Designing an antibody Fv against a DUF7352 domain-containing protein from Listeriaceae

This site on the Listeriaceae DUF7352 domain-containing protein posed a problem of mixed chemistry. Its strands and loops carried acidic and basic side chains among prolines, aromatics and other nonpolar groups, so a binder had to cover greasy surface without leaving buried charges unpaired.

Target sequence: MNWKIYKYELEIKDSQTIDVPAESVVLSIKNQHEKPVLYVLSDLDCERKGYIRIECRGTGHPCTGTEPFEIVETVLLDDGNLVFHFFTHRMPIPYRQSIS

Starting Fv: VH: QVQLQQSGAELVRPGTSVKVSCKASGYLFELFYMEWIKQRPGQGLEWIGVINPRNDNTNYNEKFRVKATLTADKSSSTAYMQLSSLTSDDSAVYFCARQPNFYWGQGTLVTVSA VL: DIVMTQAAPSVPVTPGESVSISCRSSKSLVDEFGYTNLFWFLQRPGQSPQVLIYRVSDRDSGVPDRFSGSGSGTAFTLRISRVEAEDVGVYYCMQNTFDPVTFGSGTRLEIK

All structures and binding outcomes here were computed, and none was checked by experiment. Numbering is sequential along each chain, not by an antibody scheme. Binder residues are marked heavy or light, and all others belong to the target.

Aspartate in place of light Phe33 was evaluated for its effect on binding, and the prediction was unfavorable. The CDR-L1 ring had rested on the strand residues Ser15, Thr17 and Arg53, whereas this candidate could not be placed reliably. A small carboxylate probably could not replace that broad packing surface, even with an arginine nearby.

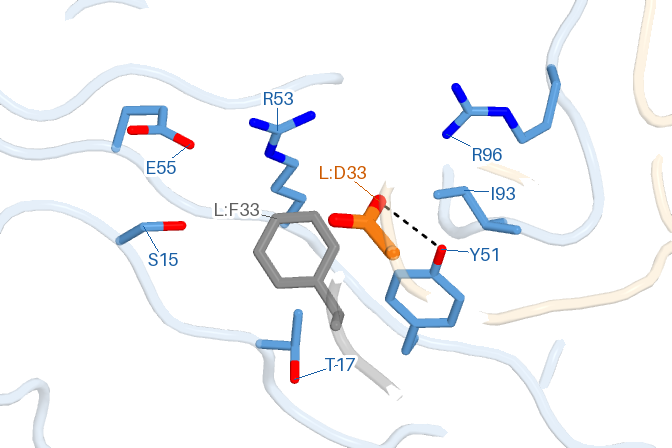
Aspartate (new, orange) in place of light Phe33 (old, gray), with target Ser15, Thr17 and Arg53 in blue. Here and below, any dashes link polar atoms that lie close in one sampled model; the text counts only contacts that most of the models share.

With serine in place of heavy Asn101, the binder's predicted hold on the target was about unchanged. This CDR-H3 position kept its backbone hydrogen bond to Arg48 and traded packing there for packing and a hydrogen bond with Glu23. The pose shifted, and losses such as the salt bridge from heavy Glu35 to Arg96 may have offset the gains. The starting design remained the current lead.

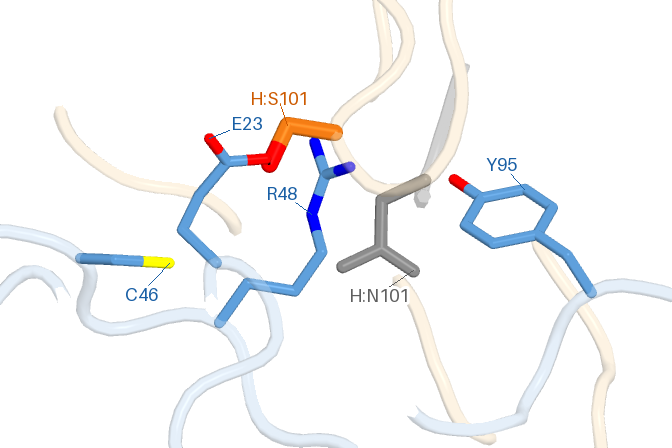
Serine in place of heavy Asn101, with target Glu23 and Arg48.

As for lysine in place of heavy Tyr103 with valine in place of light Asp31, predicted binding went down sharply. The tyrosine had lain against Arg48, and the aspartate had hydrogen-bonded to Tyr51. No trustworthy pose emerged. Lysine might repel the arginine, and valine's side chain cannot hydrogen-bond, but neither substitution was tested alone.

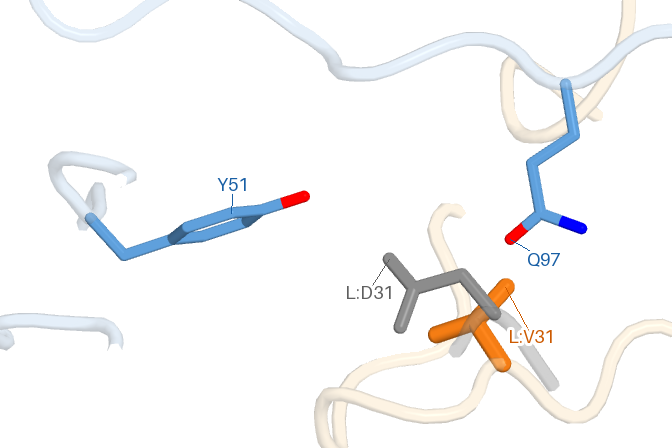
Valine in place of light Asp31, overlaid on the earlier pose, with target Tyr51 and Gln97.

Aspartate in place of light Asn37 was assessed, and the computed call was neutral. The CDR-L1 asparagine had only grazed Tyr51, and the similarly sized aspartate only grazed Pro94, so little seemed to depend on either. It was not kept.

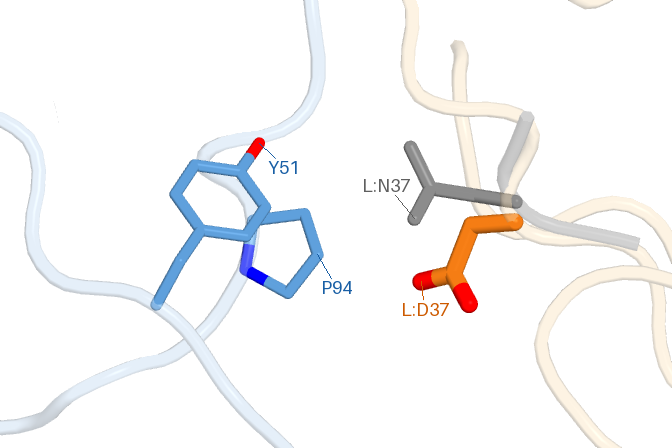
Aspartate in place of light Asn37, with target Tyr51 and Pro94.

In the candidate with serine in place of heavy Asn101 and phenylalanine in place of light Asp99, the modelled hold was stronger. In a shifted pose, the serine had no lasting contact, while the CDR-L3 phenylalanine packed against Gln97, replacing a bond between backbones. Heavy Phe32 also reached Trp3. Since serine alone had been neutral, the phenylalanine probably supplied the gain, by itself or in combination. Both entered the current lead.

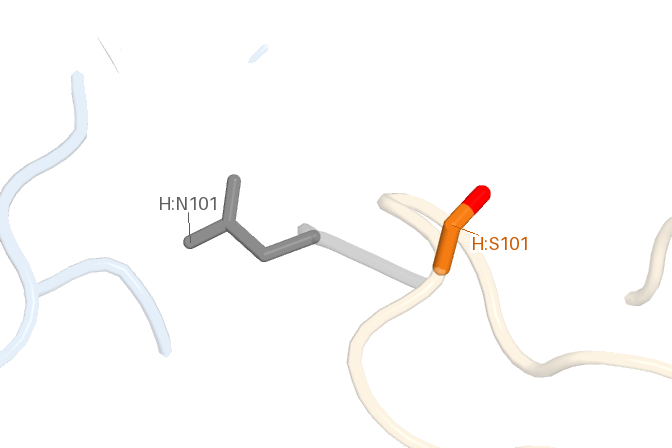
Serine in place of heavy Asn101, with no target residue near enough to draw.

For isoleucine in place of heavy Arg98 plus leucine in place of heavy Phe102, expected binding went down. Within CDR-H3, leucine still met Arg48 as the ring had, but isoleucine gave up the salt bridge to Glu23 and found no stable partner. The lost charge pair was a plausible cause, although the second substitution and a shift in pose left that uncertain.

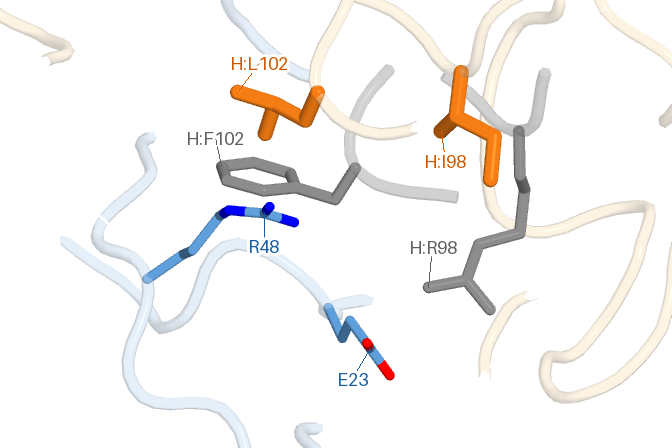
Isoleucine in place of heavy Arg98 and leucine in place of heavy Phe102, with target Glu23 and Arg48.

Tyrosine in place of light Phe98 was evaluated, and the predicted effect was neutral. In the current lead this CDR-L3 ring had no persistent contact, and tyrosine merely brushed Gln97. The added hydroxyl apparently had little to do, and phenylalanine stayed.

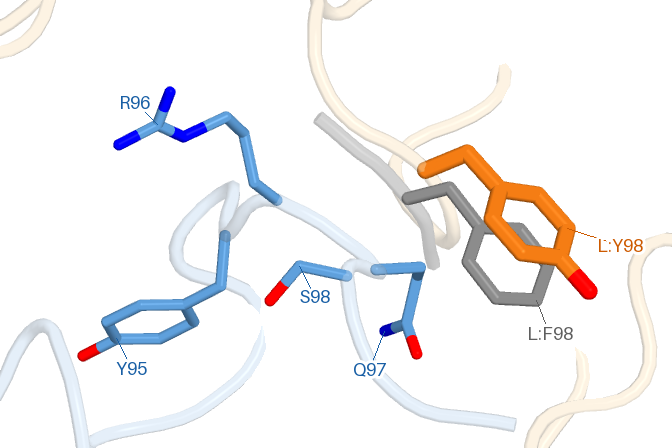
Tyrosine in place of light Phe98, with target Arg96 and Gln97.

With methionine in place of light Tyr35 and phenylalanine in place of light Asp60, the predicted hold was far weaker. The tyrosine had leaned on Tyr51, and the CDR-L2 aspartate had formed a salt bridge with Arg48. The candidate had no dependable pose. Removing an aromatic contact and a charge pair together may have been too much, but their shares could not be separated.

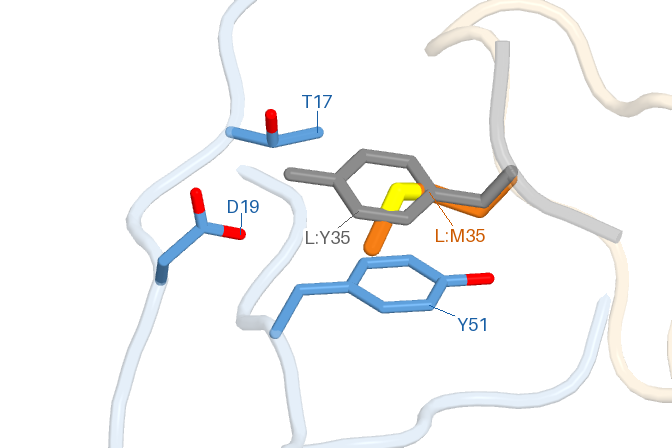
Methionine in place of light Tyr35, overlaid on the earlier pose, with target Thr17, Asp19 and Tyr51.

As for leucine in place of heavy Asn57, predicted binding went up. The CDR-H2 asparagine had lacked a regular partner, and leucine just reached Phe69, a suitably nonpolar neighbor. So faint a contact hardly explained the gain, and the accompanying shift in pose may have mattered more. Heavy Arg54 left the like-charged Arg90 and hydrogen-bonded to the Val26 backbone, while heavy Leu31 gained a backbone hydrogen bond to Arg90. This became the current lead.

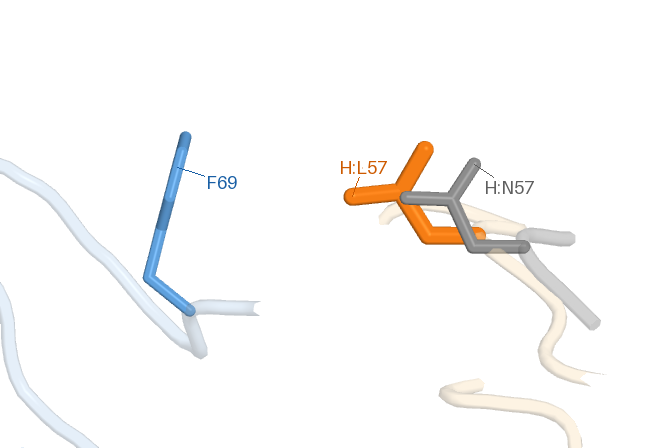
Leucine in place of heavy Asn57, with target Phe69.

Tryptophan in place of heavy Phe32 was assessed together with glutamine in place of light Tyr54, and the prediction was unfavorable. The larger CDR-H1 ring added Trp3, Glu23 and Ser24 to its Val25 contact. At the light framework position, glutamine still touched Arg48 but lost the tyrosine's packing on Lys49 and its hydrogen bond to that residue's backbone. Those losses may have outweighed the wider coverage.

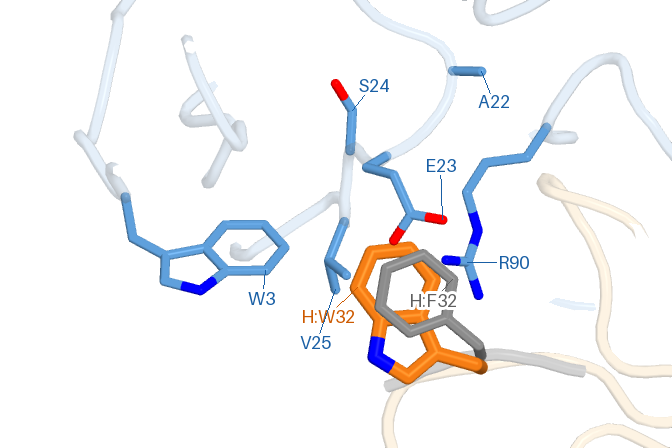
Tryptophan in place of heavy Phe32, with target Trp3, Glu23, Ser24 and Val25.

In the candidate pairing tryptophan in place of heavy Phe32 with leucine in place of light Tyr54, the computed hold was weaker. Tryptophan covered Trp3, Glu23 and Ser24 but left Val25. Leucine kept only Arg48, and the salt bridge from light Asp58 to Lys49 also vanished. Both tyrosine replacements thus gave up Lys49, suggesting a common cause, though the tryptophan they shared could equally have been harmful.

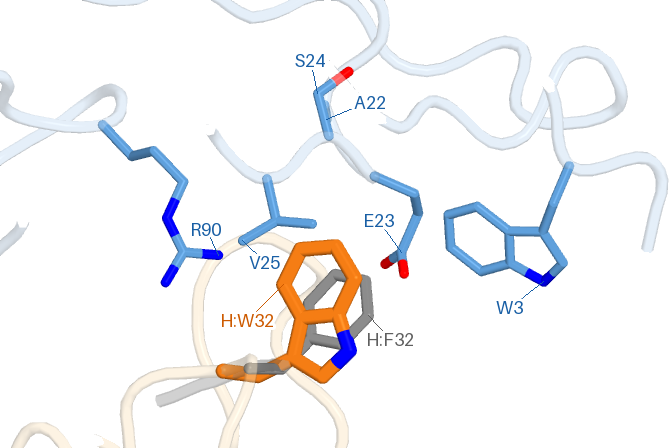
Tryptophan in place of heavy Phe32, with target Trp3, Glu23 and Ser24.

For phenylalanine in place of heavy Leu31 plus histidine in place of light Tyr35, modelled binding went up. Phenylalanine stayed on Val25 without the backbone bond to Arg90. Histidine preserved ring packing on Thr17 and Tyr51 but dropped the hydrogen bonds to Thr17 and Asp19. These local changes did not explain the gain, which may have arisen elsewhere, as heavy Tyr33 and heavy Trp47 settled onto Met91. The pair was carried forward.

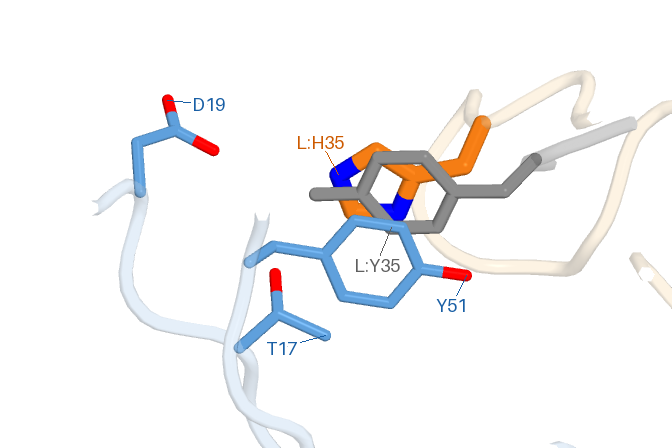
Histidine in place of light Tyr35, with target Thr17, Asp19 and Tyr51.

Lysine in place of heavy Asn52 was evaluated with tryptophan in place of heavy Leu57, and the computed call was strongly unfavorable. Asparagine had hydrogen-bonded to the backbone of Phe69 and Glu70, residues that lysine scarcely reached. Tryptophan retained the leucine's contact with Pro68 but lost Phe69, and heavy Tyr33 lost its bonds to the same loop. The two larger side chains probably spoiled a close fit.

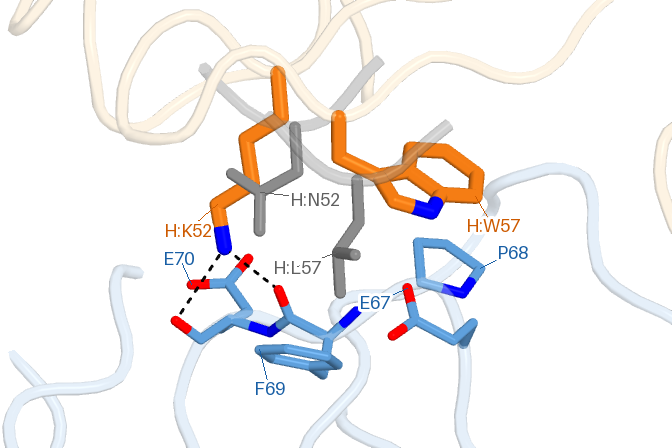
Lysine in place of heavy Asn52 and tryptophan in place of heavy Leu57, with target Pro68, Phe69 and Glu70.

With asparagine in place of heavy Tyr33, the expected hold was weaker. This CDR-H1 tyrosine had hydrogen-bonded to the backbone of Pro68 and Glu70 while packing against both and Met91. Asparagine made only glancing contact with Arg90, and heavy Trp47 and heavy Gln99 came off Met91. The amide was presumably too short to span both loop segments.

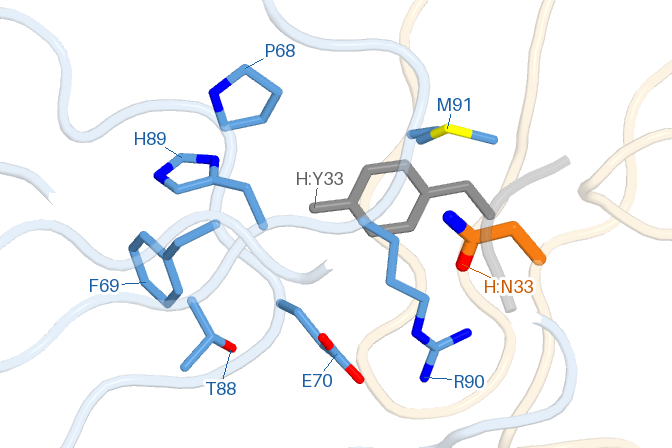
Asparagine in place of heavy Tyr33, with target Pro68, Glu70, Arg90 and Met91.

As for serine in place of light Glu32 with histidine in place of light Phe99, predicted binding fell steeply. Both the glutamate and the serine made only marginal contacts. The phenylalanine, by now lying across Pro92, Ile93 and Pro94, gave way to a histidine that touched Met91 and bonded backbone to backbone with Tyr95. A more polar ring likely suited that greasy stretch less well, though the serine could not be cleared of blame.

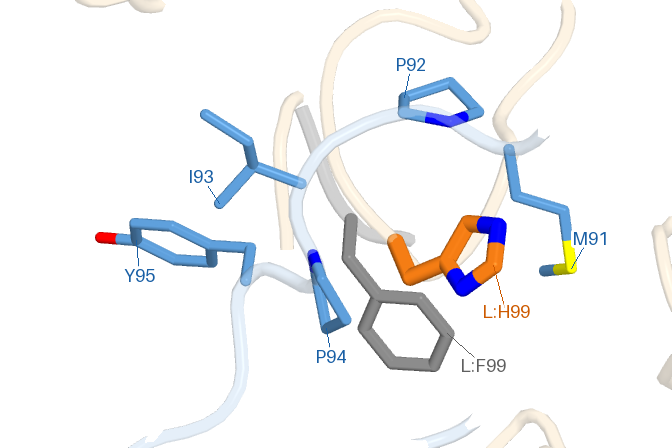
Histidine in place of light Phe99, with target Met91 through Tyr95.

Histidine in place of heavy Gln99 was evaluated, and the prediction was favorable. It kept the CDR-H3 glutamine's packing on Met91 and added a hydrogen bond to the Arg90 backbone, perhaps because a rigid ring presented its polar group better than a flexible amide. Heavy Phe31 also reached Leu41, while heavy Tyr33 gained Phe69 and lost its bonds to the Pro68 and Glu70 backbone. The substitution was kept.

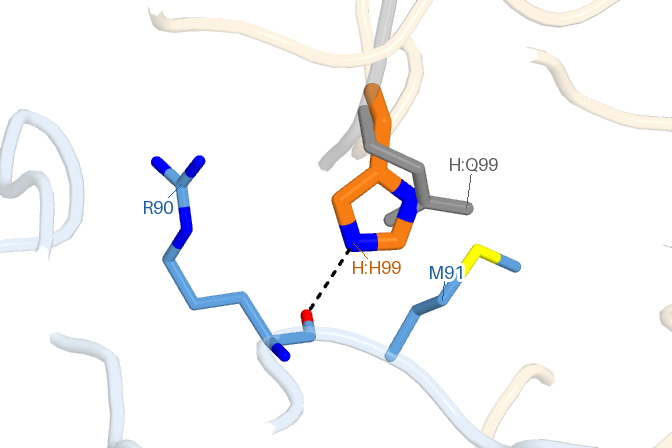
Histidine in place of heavy Gln99, with target Arg90 and Met91.

That candidate was the best overall, with a confidently modelled interface and far better predicted binding than the start. It carried the new residues heavy Phe31, heavy Leu57, heavy His99, heavy Ser101, light His35 and light Phe99.

Final Fv: VH: QVQLQQSGAELVRPGTSVKVSCKASGYLFEFFYMEWIKQRPGQGLEWIGVINPRNDLTNYNEKFRVKATLTADKSSSTAYMQLSSLTSDDSAVYFCARHPSFYWGQGTLVTVSA VL: DIVMTQAAPSVPVTPGESVSISCRSSKSLVDEFGHTNLFWFLQRPGQSPQVLIYRVSDRDSGVPDRFSGSGSGTAFTLRISRVEAEDVGVYYCMQNTFFPVTFGSGTRLEIK

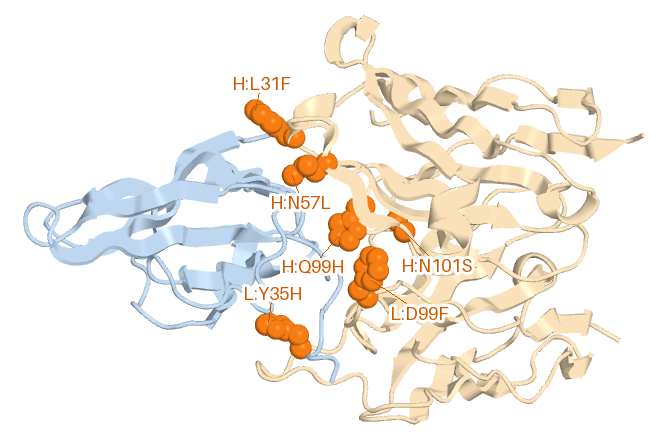
The final complex, with the target pale blue, the binder pale orange and the substituted side chains as orange spheres.

Taken together, the predictions favored nonpolar cover on the target's loops, edged with hydrogen bonds to their backbone. That meant a hydrophobic ring at light 99 over Pro92 to Pro94, histidine at heavy 99 and tyrosine at heavy 33 around Met91, and a compact amide at heavy 52 with leucine at heavy 57 beside Phe69. On the strands, they favored rings at light 33 and light 35 near Thr17, and at heavy 31 on Val25, although only light 33 was tested alone.

The favored designs also kept heavy Arg98 opposite Glu23, light Asp60 opposite Arg48 and light Tyr54 alongside Arg48 and Lys49, each supported only by paired substitutions. The predictions argued against shrinking well-packed aromatics into small polar residues, swapping salt-bridge partners for hydrophobic ones, or crowding the loop from Pro68 to Glu70 with bulkier side chains.